A pocket suited to fatty acids poses a mixed chemical problem: a binder must cover greasy side chains while accommodating the charges and backbone groups among them. The target here was fatty acid binding protein 1-B.1 from Danio, or possibly one domain of it, and the starting binder was a 63-residue helical miniprotein. All structures and binding effects described were computed, and none was measured.

Target sequence: MPFSGKFELEKYEGWEEFMTAIGHQELLKKANDGKTQFEIQENGNDYCLTTRSGGKVLNNSFTIGQDTEIQMLSGDKVKTVVHKDGQKLKAALGNITLTWELLDENTLLITLSTADNVAYKRFSKRVA

Starting binder: SEEEEIKKEIEEAVRKYLITQAVVFQLLLEHMDGFSEEEKKEIERKFERIKRILEEILEILKQ

Mutations always refer to the binder. Each variant was built on, and compared with, the best design so far, called the template.

## Variant 1: Q26H/L28F

Q26H/L28F, both in the first helix, was predicted to be helpful and became the template. Histidine preserved glutamine's contacts with target M72 and L73, including a hydrogen bond to the L73 backbone. Phenylalanine kept leucine's contact with target L27 but lost W15 and M19. These contacts did not explain the gain, and neither mutation was tested alone.

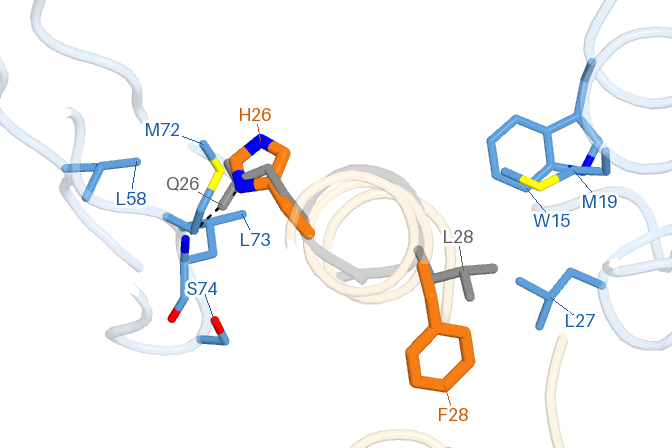
Q26H/L28F near target M72, L73 and L27, with old side chains gray, new ones orange and target residues blue. Only one of the repeated predictions is pictured each time, with dashes for its possible hydrogen bonds; only those that persist from model to model count as bonds in the text.

## Variant 2: H31Q

H31Q came out ahead in the prediction and was carried forward. Late in the first helix, histidine had touched target Y12, W15 and Y120, hydrogen bonding to the last. Glutamine retained W15 and bonded instead to the target A31 backbone, suggesting that a flexible amide suited this spot better than a ring.

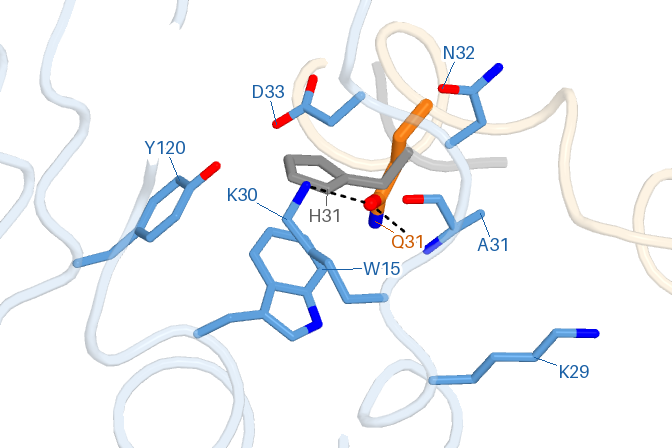
H31Q with target W15, A31 and Y120.

## Variant 3: L27M/E39L

The L27M/E39L variant was expected to be a weaker binder. Leucine at 27 had rested against target W15, M19 and L112; methionine exchanged M19 for F18 and Y120. In the second helix, E39L traded a salt bridge with target K29 for contact with K30. Losing that charge pair may have contributed, although the mutations were not separated.

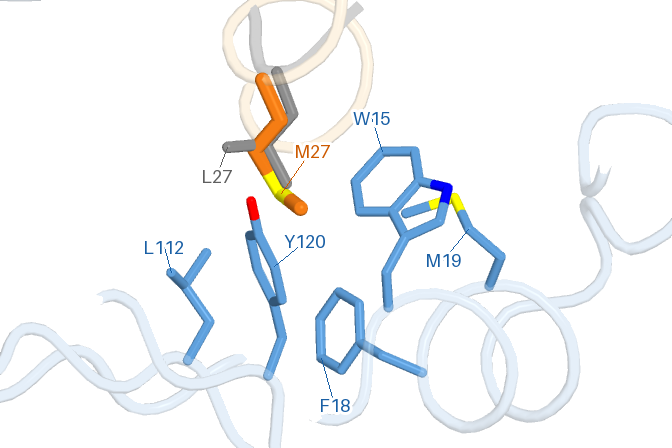
L27M among target W15, F18, M19, L112 and Y120.

## Variant 4: H26Y/L27M/K46N

H26Y/L27M/K46N was computed to be strongly unfavorable. No reliable binding geometry emerged, so the new contacts were unknown. The mutations replaced the histidine beside target L73, the leucine beside target W15, and a second-helix lysine paired with target E26. Any of them could have mattered.

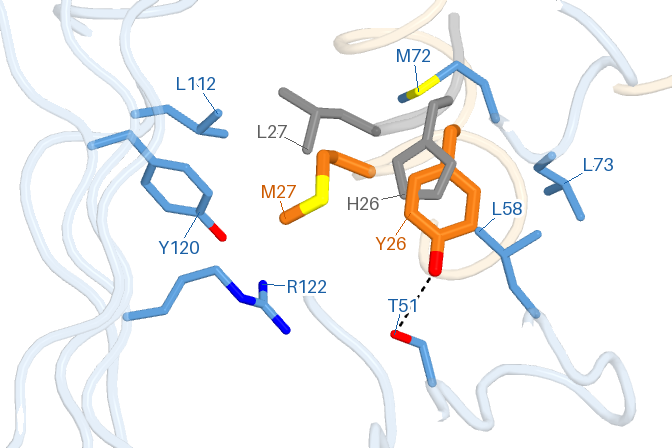
The H26Y and L27M sites, with target M72, L73 and L112.

## Variant 5: T20R

On its own, T20R was predicted to be harmful. This first-helix threonine had touched target I96 and hydrogen bonded to the N95 backbone. Arginine did neither and lay against target I22, while binder K16 lost target G94. A short hydroxyl-bearing side chain probably fitted this loop better than a long, charged one.

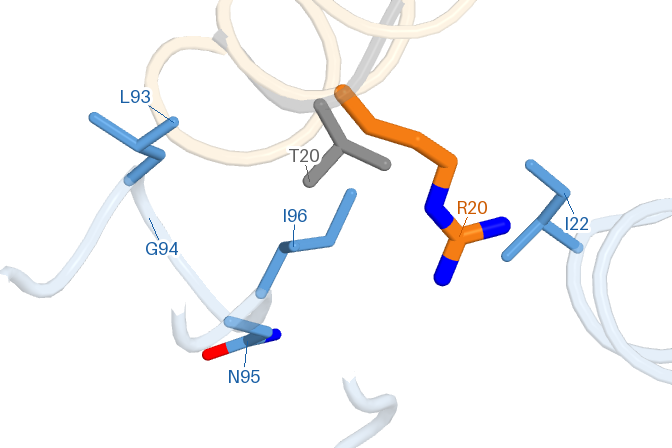
T20R beside target I22, N95 and I96.

## Variant 6: L27V

L27V fell far behind in the prediction. Valine still met target W15 and L112 and added Y120, but lost M19. Being shorter and branched next to the backbone, it may have filled the hydrophobic pocket less well and been less suited to a helix. A new salt bridge between binder E30 and target R122 did not compensate.

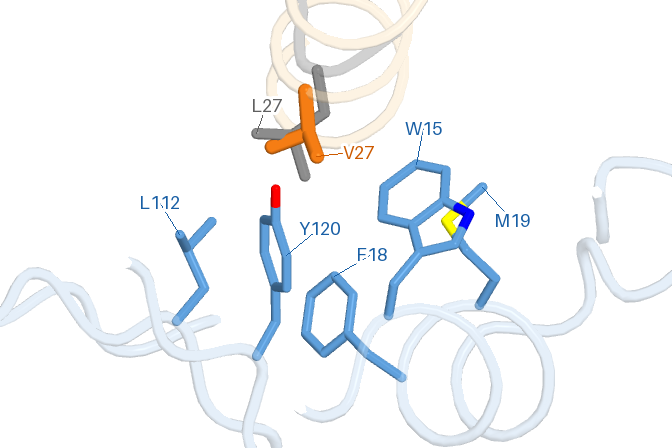
L27V with target W15, M19, L112 and Y120.

## Variant 7: A22M/F35Y/E44I

A22M/F35Y/E44I was predicted to be advantageous and became the template. Alanine at 22, in the first helix, had only grazed the target, whereas methionine reached D76 and V78. In the binder's loop, phenylalanine had brushed target K29, and tyrosine hydrogen bonded to its backbone. Position 44 made no lasting contact either way. Binder E30 also paired with target R122. Better filling and the added bonds were plausible causes, but no mutation could be credited individually.

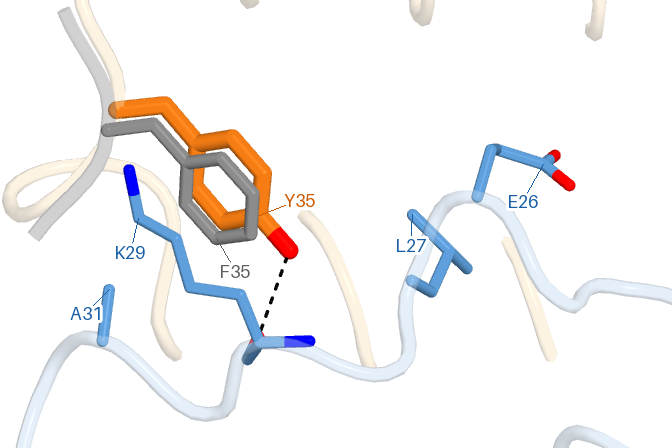
F35Y near target K29 and A31.

## Variant 8: K16L/F25I/H26K

With K16L/F25I/H26K, a much weaker binder was expected. Leucine at 16 kept lysine's contact with target G94, but the binder shifted. Position 25 moved from target S74 to H24, and lysine at 26 abandoned M72 and L73 for S74 and a salt bridge with D76. The new charge pair apparently could not offset the disturbed fit.

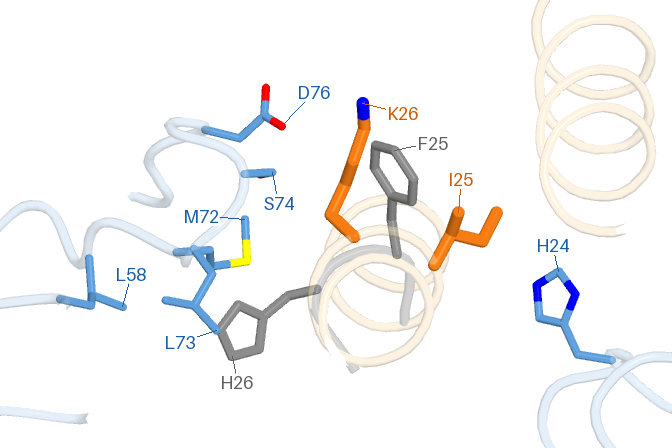
H26K and F25I with target H24, M72, L73, S74 and D76.

## Variant 9: I19Q

I19Q was predicted to be harmless, with no clear gain, and the template was retained. Isoleucine, in the first helix, had touched target V78, L93 and G94. Glutamine lost L93 but hydrogen bonded to the G94 backbone, perhaps balancing the lost hydrophobic contact.

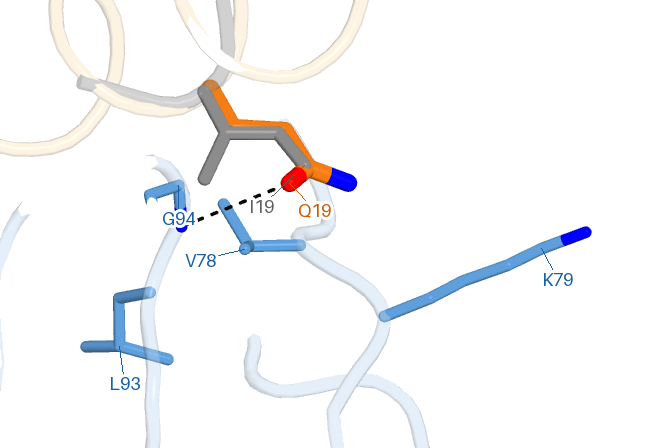
I19Q beside target V78, L93 and G94.

## Variant 10: K16M/V23I/L29W

The prediction put K16M/V23I/L29W far behind. Methionine at 16 added target N95 to G94, isoleucine at 23 added M72 to L93 and I96, and tryptophan at 29 kept L73 while exchanging S74 for K56. Meanwhile binder T20, M22 and V24 lost target I22, V78 and M19, respectively. Extra bulk may have unseated the helix.

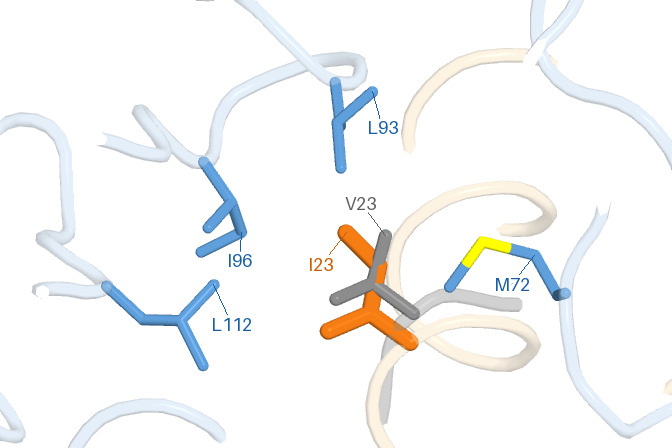
V23I among target M72, L93 and I96.

## Variant 11: L27F/D33N

L27F/D33N was computed to be unfavorable. Phenylalanine kept target W15 and L112 and reached Y120 and R122, but lost M19. Asparagine at 33 touched target N32, where aspartate had lacked a steady partner. Binder Q31 switched its hydrogen bond from the target A31 backbone to Y120, hinting that the larger ring had displaced its surroundings.

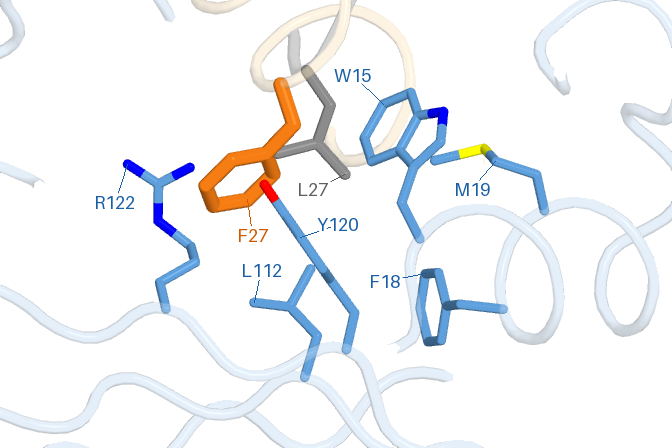
L27F with target W15, M19, L112, Y120 and R122.

## Variant 12: M22E/L27V/L29I

M22E/L27V/L29I was predicted to be severely damaging. Glutamate at 22 lost target V78 and placed a negative charge beside D76. Positions 27 and 29 gave up their partners, only grazing target M72 and L27, respectively. Repulsion may have compounded the penalty already seen for L27V alone.

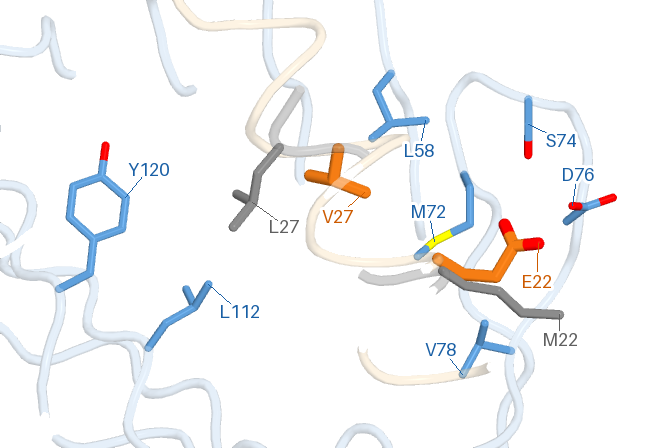
L27V and M22E with target M72, D76, V78 and L112.

## Variant 13: H26R

The single mutation H26R was predicted to be very harmful. Histidine had fitted against target M72 and L73 and bonded to the L73 backbone; with arginine, the binder could not be placed reliably. A long, charged side chain probably suited this hydrophobic niche poorly, consistent with lysine having left it.

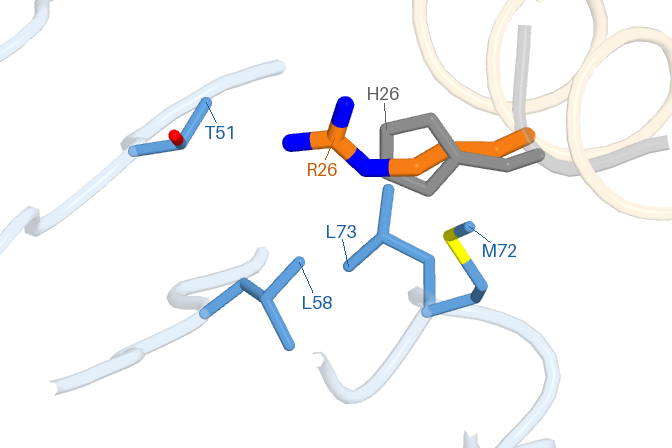
The H26R site beside target M72 and L73.

## Variant 14: M22Q/L27M/K51E

M22Q/L27M/K51E came out roughly level in the prediction and was not adopted. Glutamine at 22 kept target D76 but lost V78. In the second helix, K51E replaced a salt bridge to target D76 with a like-charge approach. Methionine at 27 kept all of leucine's partners and added target F18 and Y120, which may have offset those losses.

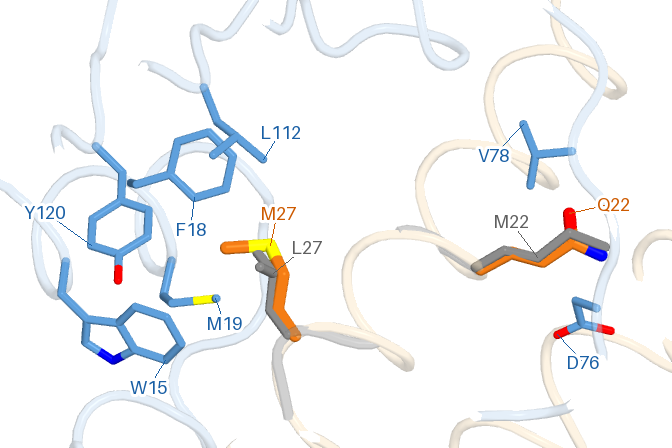
L27M and M22Q with target W15, F18, M19, D76 and V78.

## Variant 15: L27Y/Q31G/Y35W

For L27Y/Q31G/Y35W, the computed effect was highly unfavorable. Like phenylalanine, tyrosine at 27 reached target Y120 and R122 but lost M19. Glycine at 31 gave up target W15, K30 and the bond to the A31 backbone. Tryptophan at 35 touched target K29 and K30 without tyrosine's hydrogen bond. The lost bonds and glycine's weak helix preference could all have contributed.

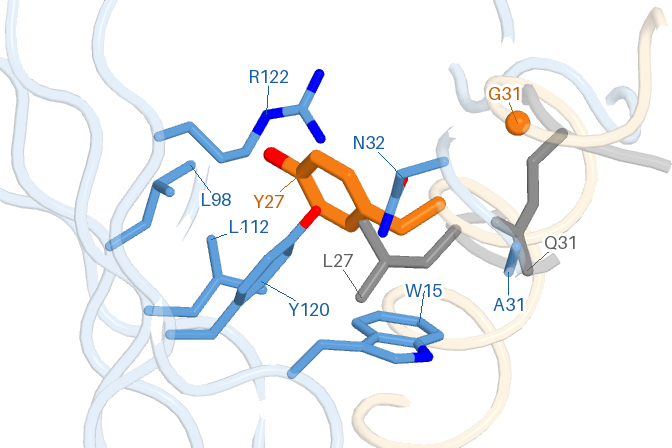
L27Y and Q31G with target W15, A31, Y120 and R122.

## Variant 16: I19H/T20L/L27P

I19H/T20L/L27P was expected to be a far weaker binder, and no dependable complex was obtained. The original residues had met target V78, the N95 backbone and W15, respectively, among other partners. Proline likely disrupted the first helix, and leucine lacked threonine's hydroxyl, but their effects were not isolated.

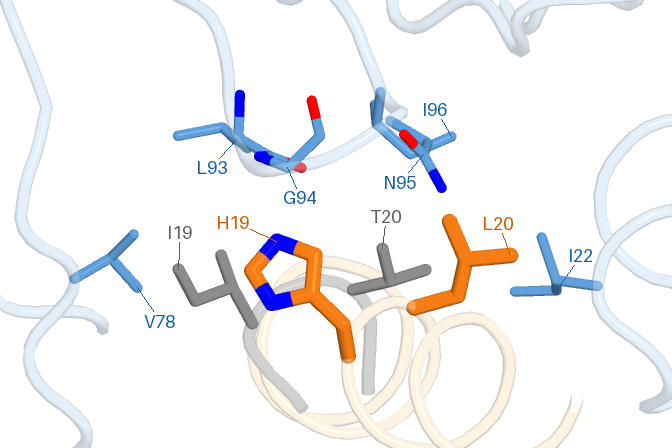
The I19H and T20L sites near target V78, G94, N95 and I96.

## The resulting design

Variant 7 was the best overall, carrying A22M/Q26H/L28F/H31Q/F35Y/E44I. It came out far ahead of the starting binder in the prediction, with a confidently modelled interface.

Final binder: SEEEEIKKEIEEAVRKYLITQMVVFHLFLEQMDGYSEEEKKEIIRKFERIKRILEEILEILKQ

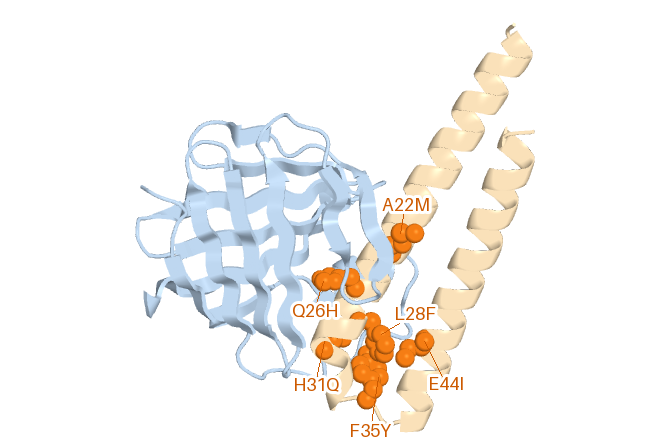
The final complex, with the target pale blue, the binder pale orange and the mutated side chains as orange spheres.

The predictions favored an intact first helix with closely fitted hydrophobic side chains: leucine at 27 against target W15, M19 and L112, valine at 23 against L93 and I96, and leucine at 29 against L73 and S74. Compact histidine suited 26, beside target M72 and L73. Backbone hydrogen bonds came from threonine at 20 to target N95, glutamine at 31 to A31, and tyrosine at 35 to K29. That tyrosine, H26, M22 and F28 were favored only as parts of combinations.

Position 19 tolerated glutamine, and methionine at 27 was tolerated in one combination. Second-helix charges complemented target K29, E26 and D76, although the D76 pairing could be lost in that same combination at no net predicted cost. The predictions argued most directly against valine at 27 and arginine at 20 or 26. Less certainly, they disfavored aromatic rings or proline at 27, tyrosine or lysine at 26, glutamate at 22, glycine at 31, and added bulk at 23 and 29.